Client: A loop tyrosine, with a phenylalanine beside it, stands out at this site on a bacterial MmcQ/YjbR family DNA-binding protein. How does my 68-residue minibinder meet it?

The target is: MSLHTRAGFTDFVTGLPGVTVHEQWESLVAKVGGKAFALLGDGSWQVVFKVPEETFEILTTQEGVVQAAYFAKRQWVSVERGALDDEALKAYVARSHRTIAGKLTRKIQAELGLEAYLAEASGRTA

The starting binder is: SISPPLRAVLQRVNMIILAVQTAREEGRSEAEVQALIALIRRELREHRARHGTSPNIEFYLRVARRLQ

Backbone model:
């Protein structure tokens, strides 16, 4: 199911560990540990997520991928329907989730059951 | 029964609110945060001047004050 729909967005992000989905106005906001990592905008159903600056530079060369309006410069992109294939988009959204989850305190990571997931995602064994 | 102009301004304002919250979560400067909050107020006041007020406009002006 496409991430550019309310159902597809919700189904995908709630499959990630520690995620809650919140409706604000007519947008959906995906959060981990109370912090936003992705959203589905209303109207055009654009998908917004956090990226490293290098990834921002690469992605924003593509038609339909732009700086997310009002968000931190060069750290958040807005992706229109059709700009990225669904599998690539899912991978970027999951990376945004890992980035935000990895910055949570260890106490919160433990409470949300994130520790093993984050260790696997990074290849770290500590 | 929300008019198209009111829907448009509320869409923009809600995105700016999400950006304010995210900026604070990321530890961005208070100057940047306050500039975004000022933008919320400007959008709402410009709409009110052009189209009149509504409960939605007055509600979000209160939200902007609380965000400060």

Consultant: That is the target's Tyr70, touched by binder Met15, Ile16 and Ala19 from helix 1, and Leu36 and Leu39 from helix 2. Helix 1 also reaches the target's Trp25, Phe71 and Trp76. Every structure and outcome here is predicted, and nothing is measured. Each variant is built on and compared with the reference, meaning the best design so far.

Client: I'm curious whether A19T leaves the target bound more firmly than the starting design does.

Consultant: No, far less firmly, by prediction. Binder Ala19 lies against the target's Tyr70 and Phe71, and with threonine no reliable binding arrangement emerges. I infer that a bigger side chain lacks room there.

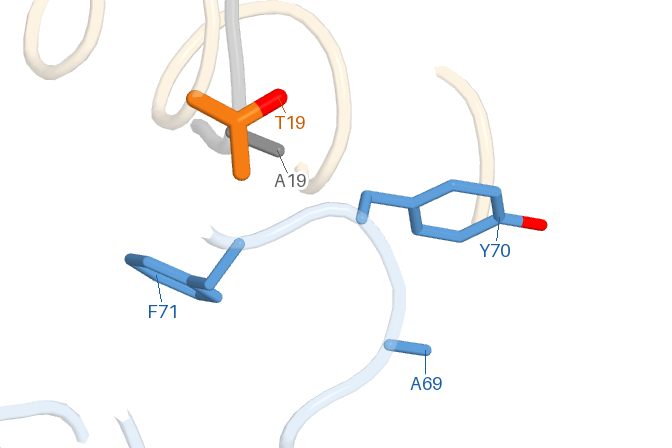
A19T, with the old side chain gray, the new one orange, and target Ala69, Tyr70 and Phe71 blue. Dashes in these pictures mark polar contacts in a single prediction; the text follows the consensus of the predictions, so the two can differ.

Client: If the R7Y+A19L+T22Y variant were made, would it lose grip on the target?

Consultant: Yes, its predicted grip loosens greatly. In the reference, binder Arg7 forms a salt bridge with target Glu26, while Ala19 and Thr22 meet the target's aromatic rings. The variant cannot be placed with confidence. Crowding is plausible, but no single mutation can be blamed.

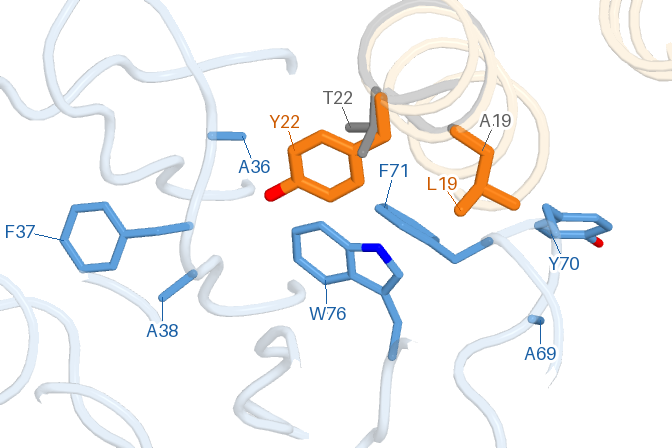
T22Y and A19L, overlaid on the earlier pose, near target Tyr70, Phe71 and Trp76.

Client: Would ordering T22V give me a better binder than I have now?

Consultant: Yes, a far better one is predicted, and it becomes the reference. Valine keeps threonine's contacts with target Phe71 and Trp76 but replaces a hydroxyl with a methyl, which probably suits those nonpolar rings. Nearby, binder Gln21 gains a hydrogen bond to target Gln24, and binder Glu25 a salt bridge to target Lys31.

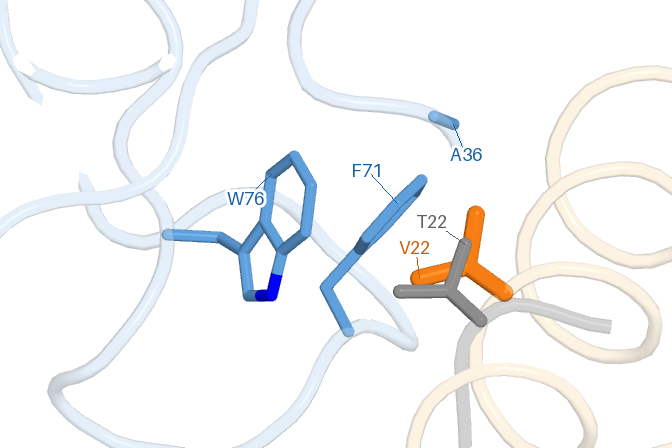
T22V beside target Ala36, Phe71 and Trp76.

Client: Say we engineered V22K into the binder. Gain, loss, or no real change in binding?

Consultant: A large predicted loss. Valine rests on target Phe71 and Trp76, whereas lysine leaves the binder without a dependable placement. Burying a charge against those rings is probably costly.

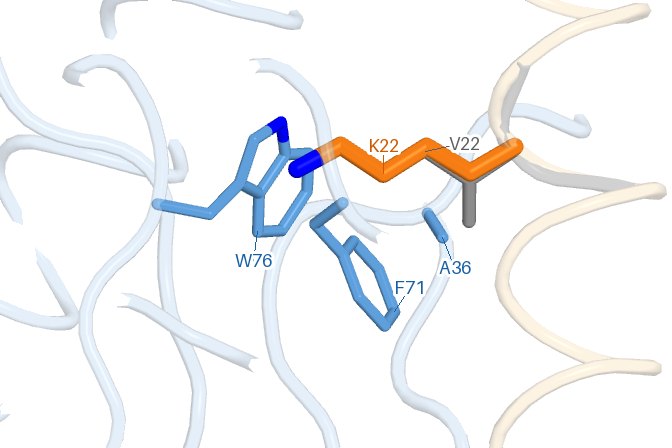
V22K, overlaid on the earlier pose, near target Phe71 and Trp76.

Client: Would L18K+A19V+L36A be preferred over the reference for engaging the target?

Consultant: No, the reference is expected to bind far better. Its Leu18 touches target Gln24 and Val29, and its Ala19 and Leu36 both meet target Tyr70. The variant's complex is too uncertain to read, so added charge, added bulk or lost packing could each be responsible.

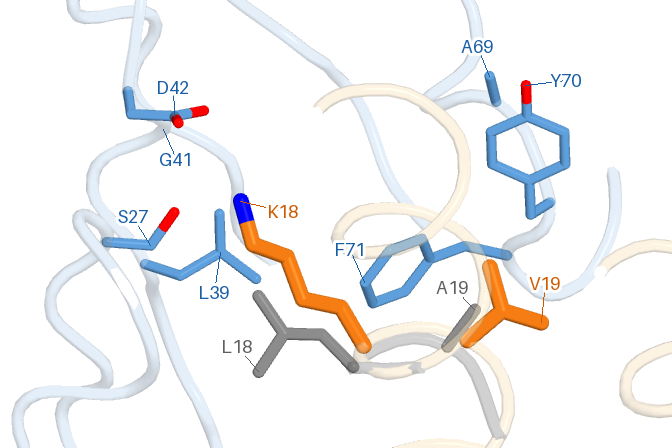
L18K and A19V, overlaid on the earlier pose, near target Leu39, Tyr70 and Phe71.

Client: I'd appreciate your insight on Q21E. Is the target held more firmly?

Consultant: No, about as firmly in the predictions, so Gln21 stays. This helix 1 position trades a hydrogen bond with target Gln24 for a salt bridge with target Lys31, apparently an even exchange.

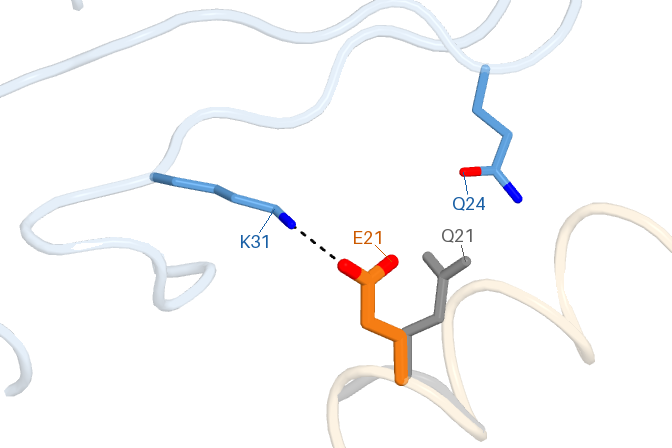
Q21E with target Gln24 and Lys31.

Client: Would a Y60E variant lose grip?

Consultant: No, its modelled grip stays about the same, and the reference stands. Binder Tyr60, on helix 3, only grazes target Trp25, and glutamate makes no lasting contact. Binder Gln11 and Asn14 gain hydrogen bonds to target Asp42, while binder Arg7 loses its salt bridge.

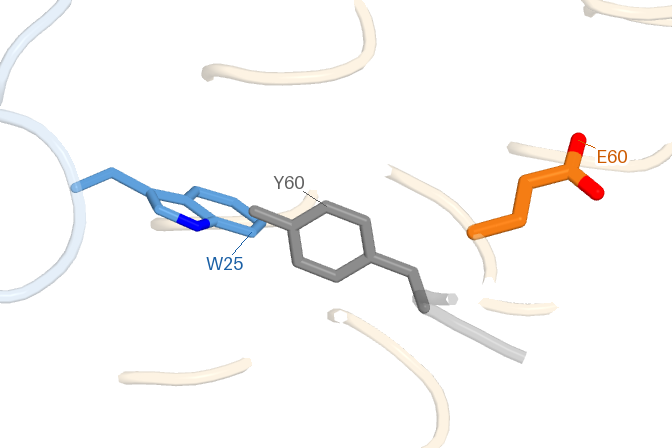
Y60E with target Trp25.

Client: Would ordering E26L+L39A+F59Q get me a better binder?

Consultant: No, a worse one is predicted. Binder Glu26 forms a salt bridge with target Lys50 and a hydrogen bond to target Trp76; leucine still touches that ring but makes neither bond. Shortening binder Leu39 removes its contact with target Tyr70, while position 59 has no steady contact either way. Both losses could matter, and this variant doesn't separate them.

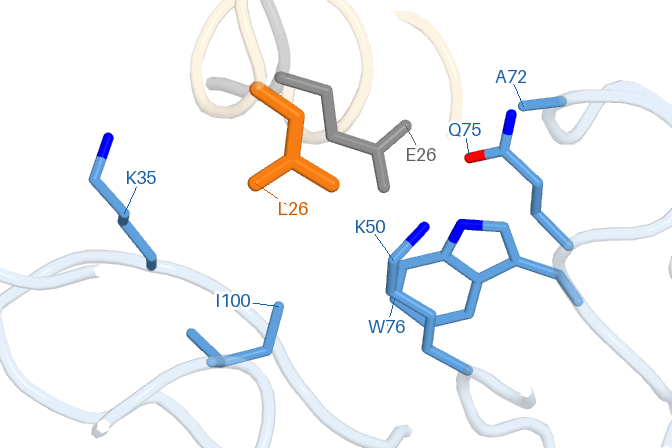
E26L near target Lys50, Gln75 and Trp76.

Client: Say we put in A19F. Gain, loss, or no real change?

Consultant: Loss, and a large one, as computed. A bulky ring replaces the methyl tucked against target Tyr70 and Phe71, and no convincing complex results. As with threonine, space seems to be the limit.

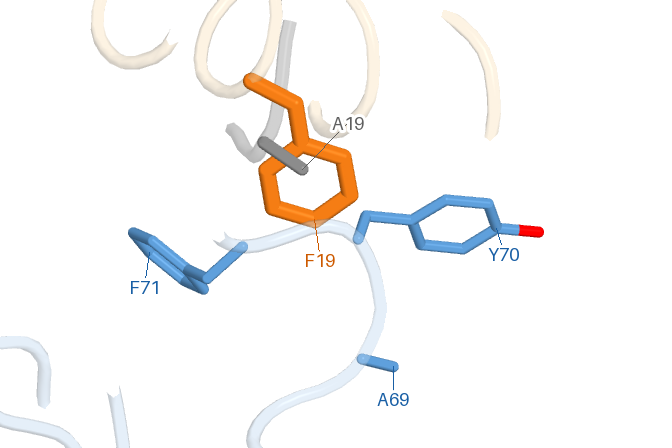
A19F beside target Ala69, Tyr70 and Phe71.

Client: Would L18N be preferred over the reference?

Consultant: No, predicted binding is far better for the reference. Binder Leu18 covers Gln24 and Val29 on the target's strands, and with asparagine the binder finds no trustworthy position. A shorter, polar side chain probably cannot replace that nonpolar cover.

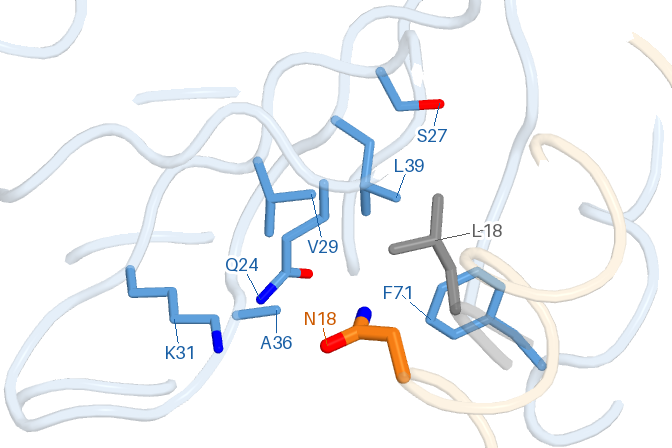
L18N near target Gln24, Val29 and Leu39.

Client: I wonder whether I16V leaves the target more firmly bound.

Consultant: No, just about as firmly, by prediction, so Ile16 remains. Valine still reaches target Tyr70, and binder Asn14 picks up a hydrogen bond to target Asp42. Isoleucine's extra carbon seems dispensable.

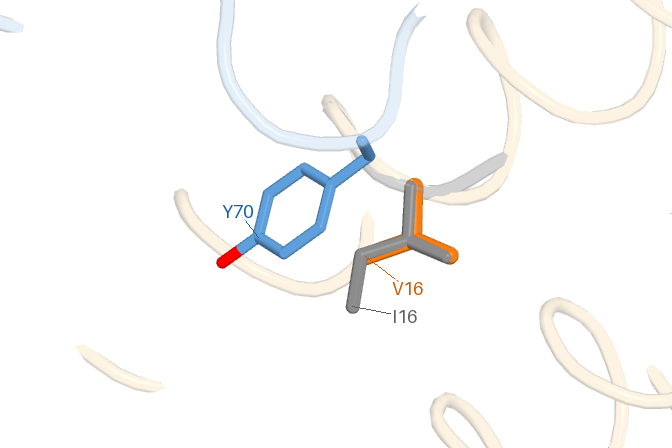
I16V with target Tyr70.

Client: If I17E+V22M+E26D were made, would it lose grip?

Consultant: Yes, its grip is expected to loosen sharply. Binder Met22 still meets target Phe71 and Trp76, but Asp26 loses the bonds to target Lys50 and Trp76, perhaps because it is too short. Binder position 17 gives up a faint touch on target Gln24, and binder Glu25 loses contact with target Lys35 and the Ala36 backbone. Each mutation's share is unknown.

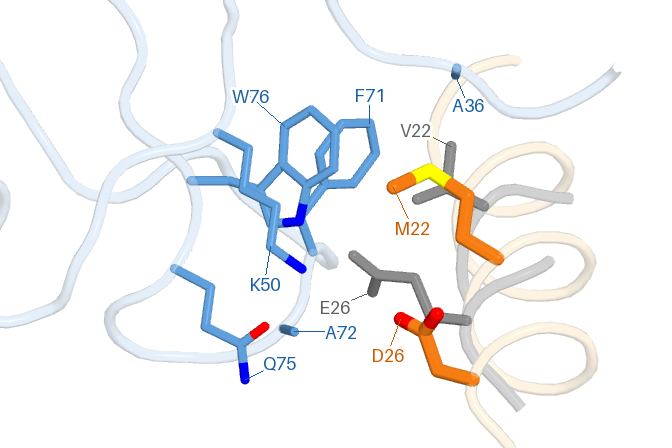
V22M and E26D near target Lys50, Phe71 and Trp76.

Client: Would ordering V22L give me a better binder?

Consultant: Yes, the prediction is a better binder, and it becomes the reference. Leucine sits on the same target rings, Phe71 and Trp76, perhaps filling the space more fully. Binder Leu18 and Val63 gain contact with target Trp25, but contacts with target Glu26, Val29 and Lys35 drop away, so the cause is not clear-cut.

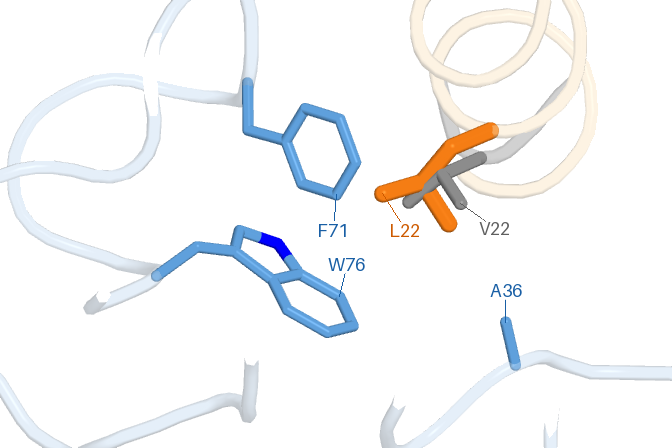
V22L beside target Ala36, Phe71 and Trp76.

Client: Suppose we engineered in N14Q+I16M+R28L. Gain, loss, or no real change?

Consultant: A large computed loss. In the reference, binder Asn14, Ile16 and the loop residue Arg28 touch target Trp25, Tyr70 and Ala72, respectively. The variant has no reliable bound structure, so contacts cannot explain the drop.

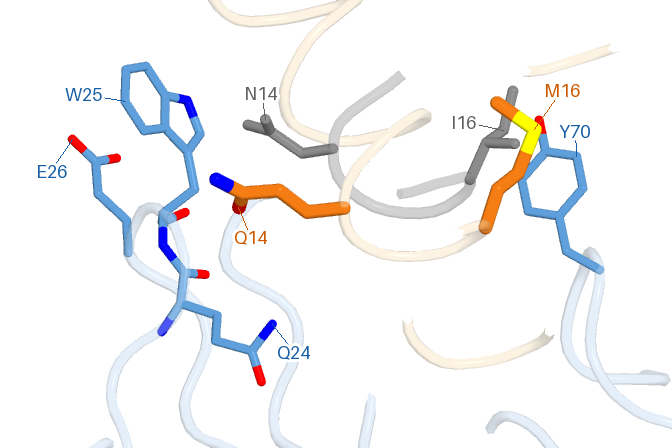
N14Q and I16M near target Trp25 and Tyr70.

Client: Would N14R+L22V+R41F be preferred over the reference?

Consultant: Yes, it is predicted to bind better, and all three mutations carry forward. Binder Arg14 keeps the contact with target Trp25 and adds a salt bridge to target Asp42. Val22 stays on the same rings, and position 41, on helix 2, has no steady target contact before or after. Binder Tyr60 gains a hydrogen bond to Trp25 as binder Leu18 and Val63 leave that ring, and binder Glu25 regains target Lys35. The new salt bridge is a plausible cause, but no variant isolates it.

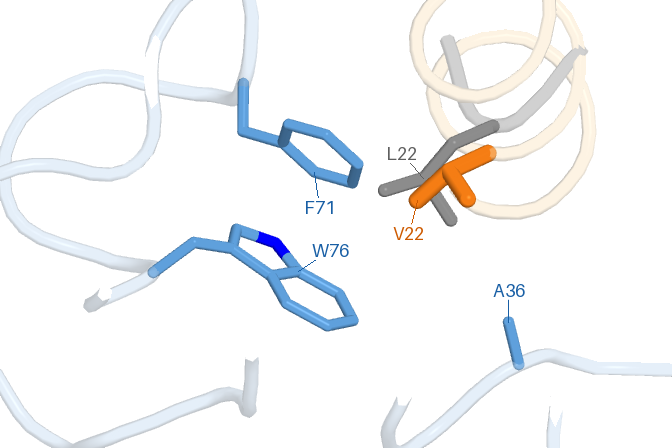
L22V beside target Ala36, Phe71 and Trp76.

Client: I'm curious whether F59E holds the target more firmly.

Consultant: No, about equally firmly as modelled, so the reference is unchanged. Binder Phe59, on helix 3, merely brushes target Trp25, and glutamate makes no stable contact. There seems little to lose.

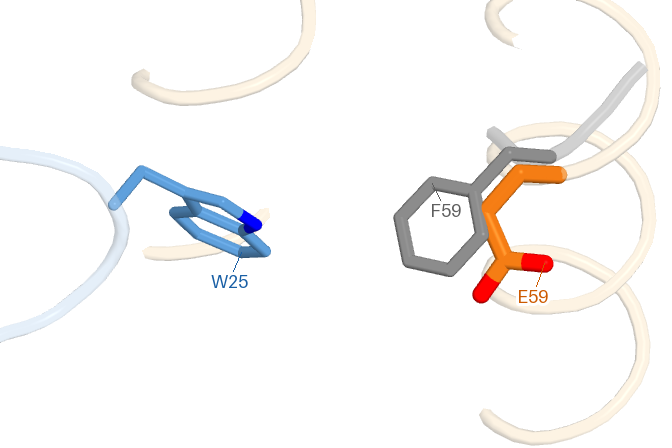
F59E with target Trp25.

Client: Would a variant with A19L alone lose grip?

Consultant: Yes, its predicted grip loosens greatly. Alanine's fit against target Tyr70 and Phe71 gives way to an uncertain placement. Leucine is nonpolar too, so size is the likely problem, as with threonine and phenylalanine.

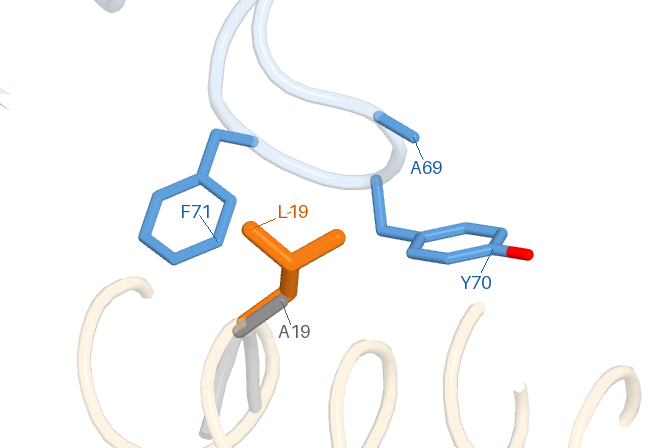
A19L, overlaid on the earlier pose, near target Tyr70 and Phe71.

Client: Which design comes out best overall?

Consultant: The one carrying N14R+T22V+R41F relative to the start. It is predicted to bind far better than the starting design, with a confidently modelled interface.

Its sequence is: SISPPLRAVLQRVRMIILAVQVAREEGRSEAEVQALIALIFRELREHRARHGTSPNIEFYLRVARRLQ

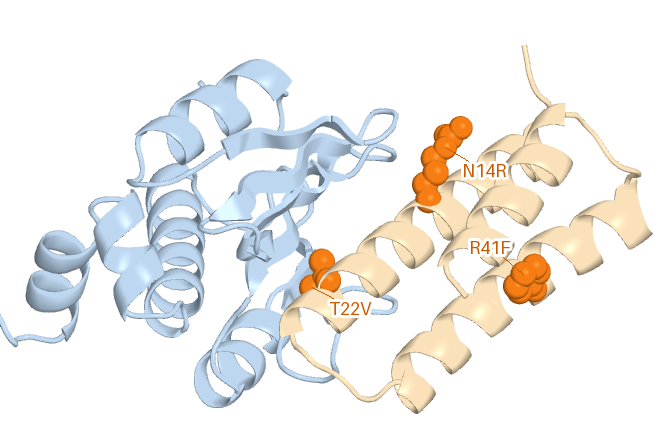
The final complex, with the target pale blue, the binder pale orange, and side chains that differ from the start as orange spheres.

Client: So what does this target want from a binder?

Consultant: The predictions favor a helix laying a nonpolar face against the target's Tyr70, Phe71, Trp76 and neighboring strands. On the binder, that means tiny alanine at 19, leucine at 18, and valine or leucine at 22, with leucine ahead in the direct comparison. Binder Met15, Leu36, Leu39 and either isoleucine or valine at 16 complete the cover of target Tyr70.

Around that core, the favored design pairs charges: binder Glu25 with target Lys31, binder Glu26 with target Lys50, and binder Arg14 with target Asp42, though none is tested alone. Binder positions 21, 59 and 60 accept glutamate with little predicted effect.

The predictions argue against enlarging Ala19, putting a polar or charged side chain at 18 or 22, and, less certainly, shortening the binder's Glu26 or removing its charge.